Biochemist: The target is a bacterial conserved domain protein, with this sequence: MSEQALKVVIDEELCKQCELCVAICPMHVLRISSKINSKGFHPAELFDNDKCISCGFCAMTCPERAIAVYKPEVEKA

The starting design is an 89-residue minibinder: SMKEMKEIAAIMKAYAIAYYRLMGPPSSEEMYEEGEILFFLLQNKEIRRRFLKIIGGQDDPEKLSDEQLKEILKLFKEVAKEHVPEFLQ

Folding the sequences together gives this model.
């Protein structure tokens, strides 16, 4: 349960579906979701939290700054 | 630009893959810190070109050879030493 805290949080409204975060992810844990935001884009989502290593690459490359990354050992279990 | 962001993304992914395959899985802190340094360095066009030369137009960094991956790790060390202020090294 403690390891289920999301390591990557994407602001669905800011995302413009550029797919750079999907491309950069070395663990392949991001994908374009089926959701639609108010501007008609399908925001990216984290689909395998356990495999995420919290490297921050997705946040670094996001041109909209829509992504926050959290380290796994920071939160209480 | 989108082209530059795609180049940066490819190089950073290649570096992470090189690290995993040749050095073993990093801690999240190690990869984050090295990713910040690499992202900073990749704002320089010449540095990007040097990495892209090793990649050789490969669209999928997962298909890079062990030889290319070793060269990526080596180039990062060289560039970081050359371009990061001495007080940070």
């Amino acid at each position: 349960m403690s390891e289920q805290a999301l390591k990557v949080v994407i602001d669905e409204e800011l995302c413009k579906q550029c797919e750079l975060c999907v491309a950069i992810c070395p663990m392949h844990v991001l994908r374009i979701s089926s959701k639609i935001n108010s501007k008609g884009f399908h925001p990216a989502e984290l689909f395998d939290n356990d495999k995420c290593i919290s490297c921050g690459f997705c946040a670094m490359t996001c041109p909209e700054r829509a992504i926050a990354v959290y380290k796994p050992e920071v939160e209480k279990a | 630009s989108m082209k530059e962001m795609k180049e940066i993304a490819a190089i950073m992914k290649a570096y992470a893959i090189a690290y995993y395959r040749l050095m073993g899985p990093p801690s999240s802190e190690e990869m984050y810190e090295e990713g910040e340094i690499l992202f900073f360095l990749l704002q320089n066009k010449e540095i990007r070109r040097r990495f892209l030369k090793i990649i050789g137009g490969q669209d999928d960094p997962e298909k890079l050879s062990d030889e290319q991956l070793k060269e990526i790790l080596k180039l990062f060390k060289e560039v970081a030493k050359e371009h990061v202020p001495e007080f940070l090294q």

How does it sit?

Structural biologist: Two helices cover a largely hydrophobic patch. The first lies along the target's Leu20, Ile24, Pro26 and Met27, the second along its Ile53 to Met60 stretch, and both reach its Phe57. The binder's Glu62, in a loop, hydrogen-bonds to target His28. All the structures and outcomes here are computed, not measured.

Biochemist: The binder's Ala9 touches target Ile24, and its Ser28 touches target Ser54. Does mutating Ala9 to Tyr and Ser28 to Ile hurt binding?

Structural biologist: No, predicted binding is essentially unchanged, so we keep the parent. Tyr9 meets the target's Leu20, Ala23 and Ile24 and hydrogen-bonds to its Thr61, while Ile28 reaches its Val69 to Lys71. But the binder shifts, pulling its Met2 and Met5 away, so gains and losses may cancel.

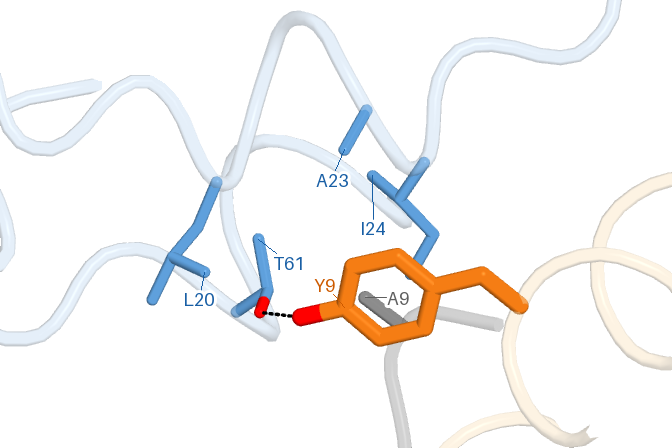
Ala9 to Tyr near Leu20, Ala23, Ile24 and Thr61, with the old side chain gray, the new one orange and target residues blue. Only one of the repeated predictions is pictured each time, with dashes for its possible hydrogen bonds; the discussion ignores those that don't recur across predictions.

Biochemist: The binder's Lys13 rests against target Ile24. What's the outcome of Lys13 to Glu?

Structural biologist: A predicted reduction in binding, with no reliable placement on the target. Ile24 lies at the end of a target helix, where exposed backbone carbonyls could suit a positive charge and repel a negative one.

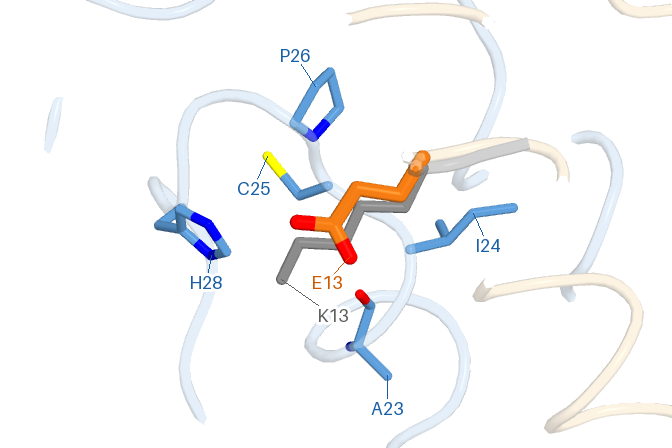
Lys13 to Glu, with target Ile24, Cys25 and His28.

Biochemist: The binder's Met12 contacts target Ile24 and Phe57, and Ser28 still meets target Ser54. Can you tell me whether Met12 to Leu with Ser28 to Leu damages the interface?

Structural biologist: Yes, binding is predicted to suffer, and the complex has no convincing arrangement. Branched leucine may fit less well than flexible methionine, but either mutation could be responsible.

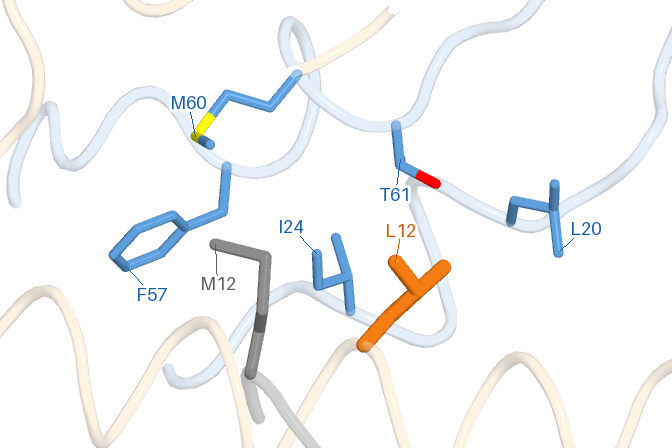
Met12 to Leu, with target Ile24, Phe57 and Met60.

Biochemist: Would Ser28 to Gly with Glu36 to Lys bind less well than the parent? Those binder residues touch target Ser54 and Met60, respectively.

Structural biologist: No, it is predicted to bind better, and it becomes the parent. Gly28 only grazes the target's Ile53 to Cys55, and Lys36 its Met60, so contacts don't explain the gain. Swapping an acid for a base might suit this somewhat acidic target, though the two effects can't be separated.

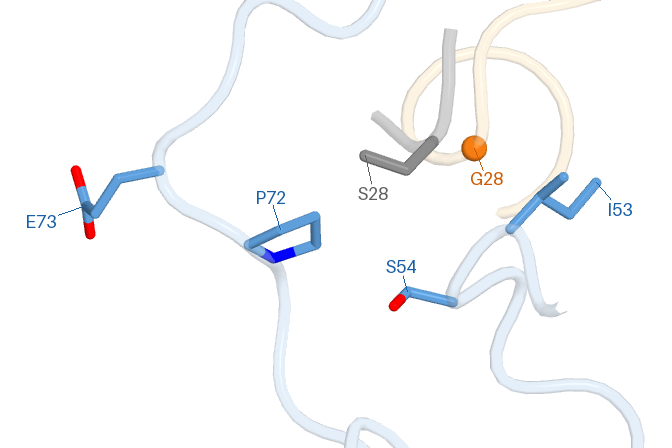
Ser28 to Gly, with target Ile53, Ser54, Pro72 and Glu73.

Biochemist: The binder's Met5 lies against target Leu20 and Thr61, and Gly28 makes little contact. Do Met5 to His and Gly28 to Asp hurt?

Structural biologist: Yes, they weaken predicted binding. His5 keeps only Leu20, and Asp28 meets target Pro72. Despite gains elsewhere, the binder's Met2 loses target Leu20 and its Met31 loses target Ile53. An acid near target Glu73 may also be unwelcome.

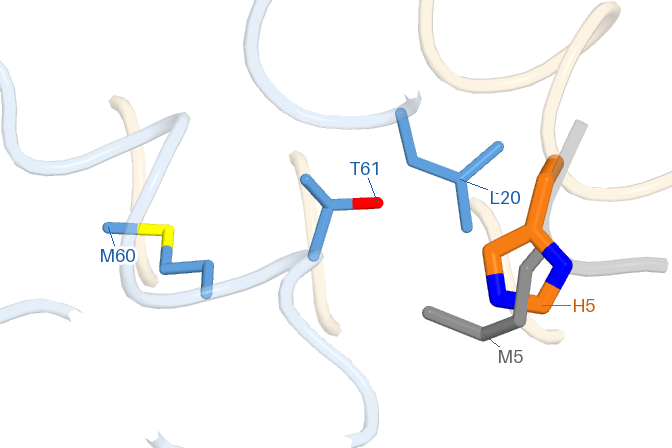
Met5 to His, with target Leu20, Met60 and Thr61.

Biochemist: What comes of Ala16 to Gly? That binder alanine touches target Pro26.

Structural biologist: A predicted improvement, and it is carried forward. Gly16 just brushes the target's Pro26 and Phe57, while the binder's Phe39 gains target Thr61. Glycine usually costs helix stability, but losing the methyl group may let the surfaces settle closer.

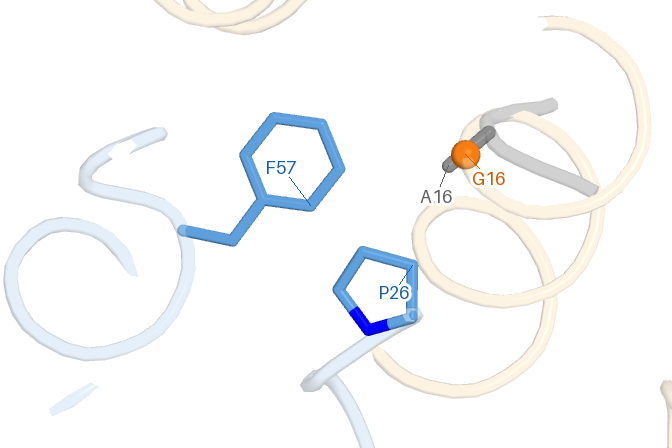
Ala16 to Gly, with target Pro26 and Phe57.

Biochemist: The binder's Met12 sits against target Ile24 and Phe57, and its Tyr20 against target Met27. Do Met12 to Leu and Tyr20 to Ile damage the interface?

Structural biologist: Yes, predicted binding suffers badly. Leu12 keeps both partners, Ile20 adds target Pro26, and the binder's Lys13 hydrogen-bonds to the backbone of target Ala23, although its Phe39 loses target Thr61. That hardly explains so large a drop. Leu12 is suspect because both mutants carrying it fare poorly.

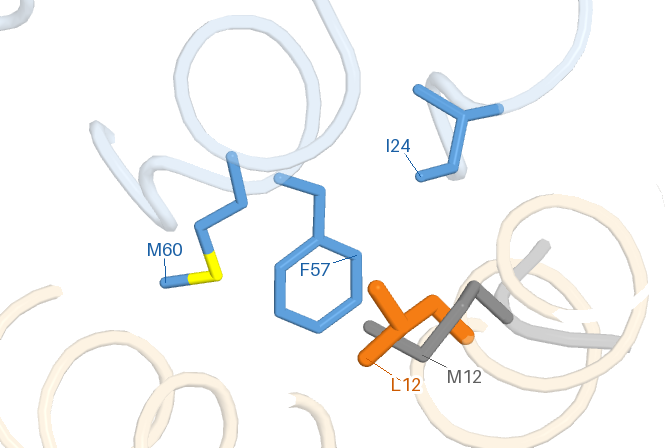
Met12 to Leu, with target Ile24, Phe57 and Met60.

Biochemist: Would Tyr20 to Phe with Tyr32 to Val bind less well? The binder's Tyr20 meets target Met27, and its Tyr32 spans target Cys55 and Met60.

Structural biologist: Yes, far less well in the prediction, which finds no dependable binding position. Phenylalanine removes just a hydroxyl, whereas valine removes a whole ring from a hydrophobic surface. I suspect position 32, though this pair can't establish that.

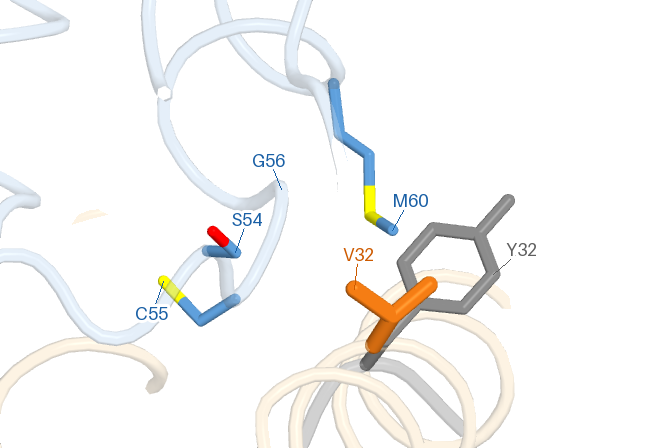
Tyr32 to Val, with target Cys55, Gly56 and Met60.

Biochemist: The binder's Met31 nestles among target Ile53, Cys55 and Phe57. Does Met31 to Phe hurt?

Structural biologist: Yes, it greatly weakens predicted binding. Phe31 touches the same residues, so the cause isn't a missing partner. A rigid ring probably fits poorly where methionine can bend.

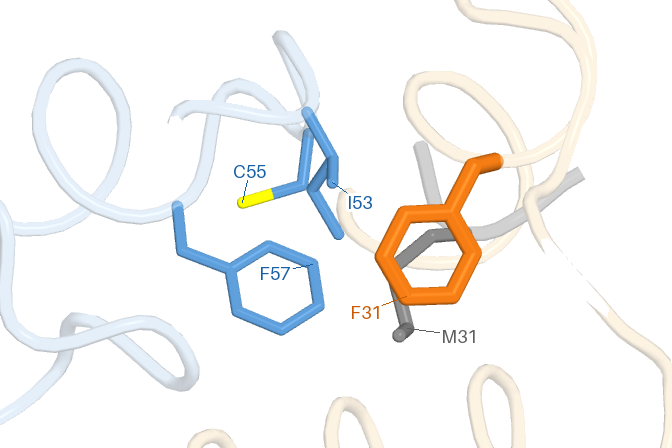
Met31 to Phe, with target Ile53, Cys55 and Phe57.

Biochemist: The binder's Met2 and Met5 both touch target Leu20, and Tyr32 covers target Cys55 and Met60. What's the outcome of Met2 to Ile, Met5 to Phe and Tyr32 to Leu?

Structural biologist: A large predicted reduction. Ile2 has no lasting contact, and Leu32 trades target Met60 for Gly56. Phe5 reaches target Leu20 and Ala23, and the binder's Glu29 forms a salt bridge with target Lys71, but these apparently can't make up for the lost hydrophobic contacts.

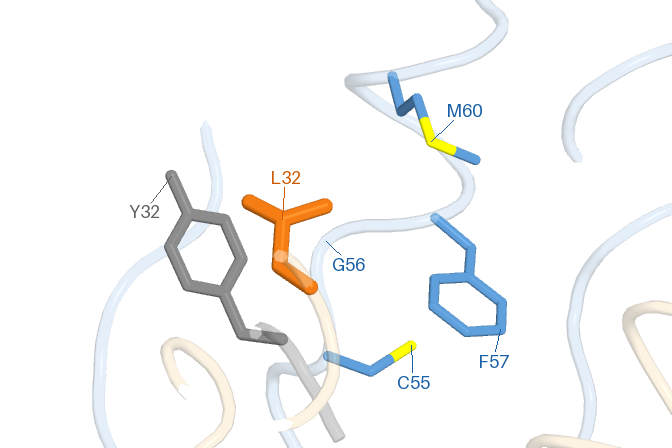
Tyr32 to Leu, with target Cys55, Gly56, Phe57 and Met60.

Biochemist: The binder's Lys13 now touches target Ile24 and Cys25, with Tyr20 still on target Met27. Is the interface damaged by Lys13 to Asp with Tyr20 to Trp?

Structural biologist: Yes, predicted binding suffers severely, leaving no trustworthy model of the complex. This echoes glutamate at 13, although bulky tryptophan could add to the trouble.

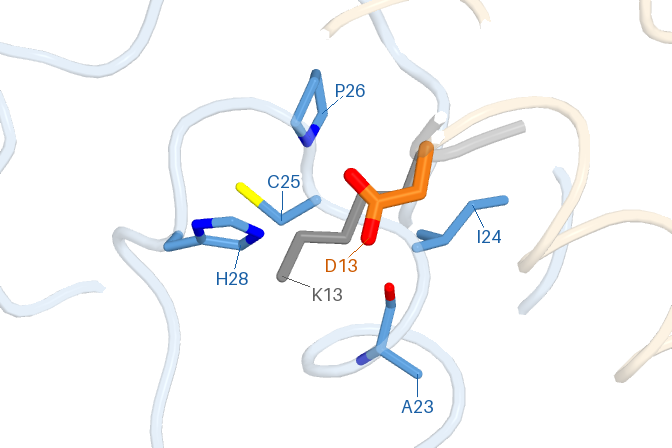
Lys13 to Asp, with target Ile24, Cys25 and His28.

Biochemist: Would Tyr20 to Ile with Glu29 to Gln bind less well? Besides Tyr20's contact with target Met27, the binder's Glu29 skims target Lys71.

Structural biologist: No, it is expected to bind better, and it is the new parent. Gln29 stays marginal, while Ile20 contacts both Pro26 and Met27 on the target, plausibly a snugger hydrophobic fit. That also points toward Leu12 as the problem in the earlier Ile20 mutant.

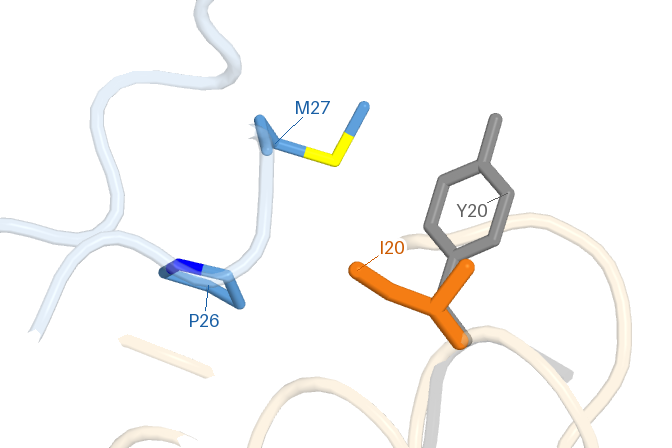
Tyr20 to Ile, with target Pro26 and Met27.

Biochemist: Does Met2 to Ile alone hurt? The binder's methionine reaches target Leu20.

Structural biologist: Yes, predicted binding weakens. Ile2 holds no consistent contact, and the binder's Ile20 loses target Met27. Methionine's length seems to matter at this edge.

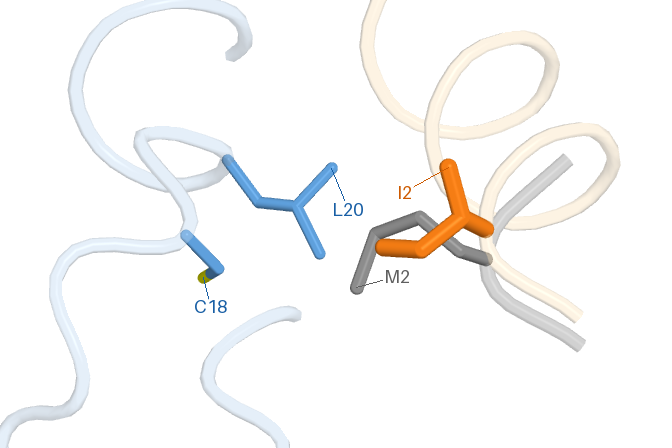
Met2 to Ile, with target Cys18 and Leu20.

Biochemist: The binder's Met5 contacts target Leu20 and Thr61, and the binder's own Pro26, in a loop, lightly touches target Ile53. What results from Met5 to Gln with Pro26 to Phe?

Structural biologist: No meaningful shift in predicted binding, so the parent stays. Gln5 keeps only Leu20, while Phe26 sits more firmly on Ile53. The changes may offset each other, or neither may matter much.

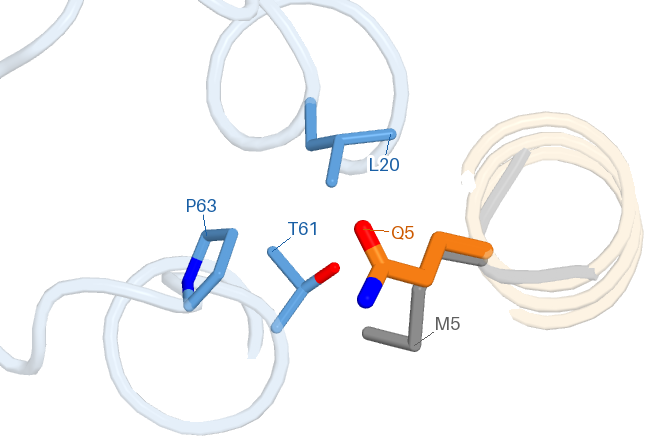
Met5 to Gln, with target Leu20, Thr61 and Pro63.

Biochemist: Can you tell me whether Tyr32 to Val by itself damages the interface? The binder's ring still bridges target Cys55 and Met60.

Structural biologist: Yes, binding is predicted to suffer. Val32 keeps only Cys55, and the binder's Lys36 also loses Met60. Like leucine, valine seems too short to cover both target residues.

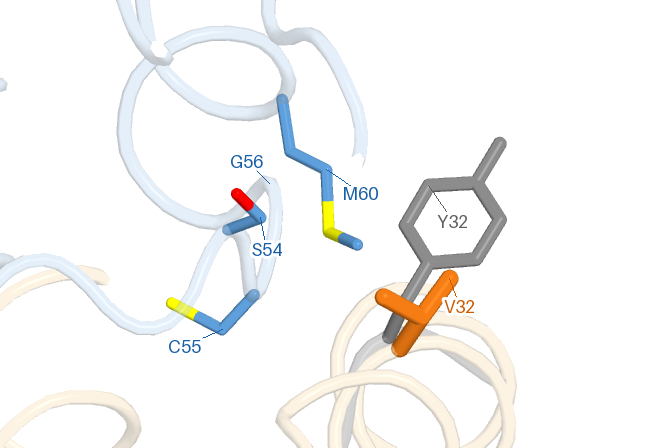
Tyr32 to Val, with target Cys55, Gly56 and Met60.

Biochemist: The binder's Met5 touches target Leu20 and Thr61, while its Gln29 and Glu62 only graze target Lys71 and His28, respectively. Would Met5 to Asp, Gln29 to Glu and Glu62 to Asp bind less well?

Structural biologist: No, this mutant is predicted to bind better, and it replaces the parent. Asp5 keeps Leu20, and the restored Glu29 remains peripheral. Asp62 rests against target His28 and hydrogen-bonds to it, as the binder's Lys13 now does too. That polar cluster may explain the gain, though no single mutation can take the credit.

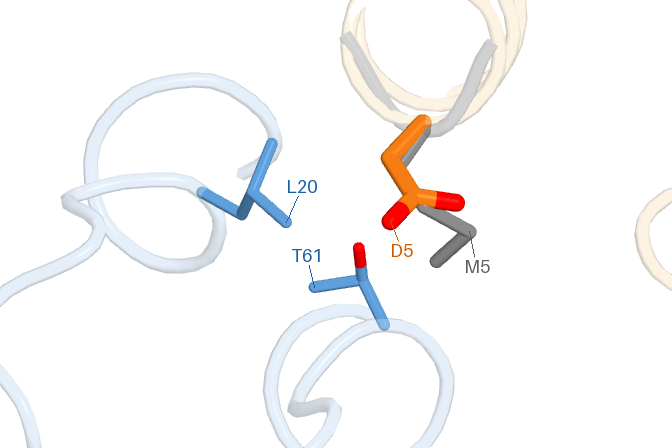
Met5 to Asp, with target Leu20 and Thr61.

Biochemist: Which design is best overall?

Structural biologist: That one, with a confidently modelled interface and far better predicted binding than the start. It carries Met5 to Asp, Ala16 to Gly, Tyr20 to Ile, Ser28 to Gly, Glu36 to Lys and Glu62 to Asp.

Its sequence is: SMKEDKEIAAIMKAYGIAYIRLMGPPSGEEMYEEGKILFFLLQNKEIRRRFLKIIGGQDDPDKLSDEQLKEILKLFKEVAKEHVPEFLQ

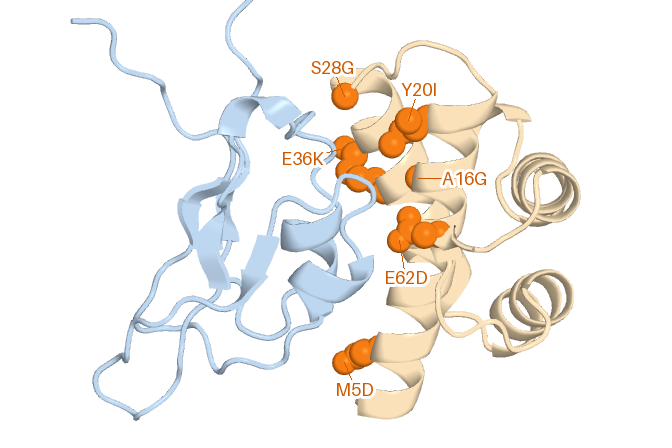
The whole final complex, with the target pale blue, the binder pale orange and side chains that differ from the start as orange spheres.

Biochemist: So what does this target want from a binder?

Structural biologist: The predictions favor flexible hydrophobic side chains at the center: Met31 against the target's Ile53, Cys55 and Phe57, and probably Met12 against its Ile24 and Phe57. They also favor Met2 reaching target Leu20, Tyr32 spanning target Cys55 and Met60, and glycine at 16 beside target Pro26. Lys13 belongs near target Ile24 and His28.

Ile20 against target Pro26 and Met27, Asp62 against target His28, and Gly28 with Lys36 all appear in improved mutants, though only in combinations. Position 5 can accept a polar residue.

The predictions argue against acids at 13, phenylalanine at 31, isoleucine at 2, shorter aliphatic side chains at 32 and, less certainly, leucine at 12. Here a side chain's shape and reach seem to matter more than simply adding contacts.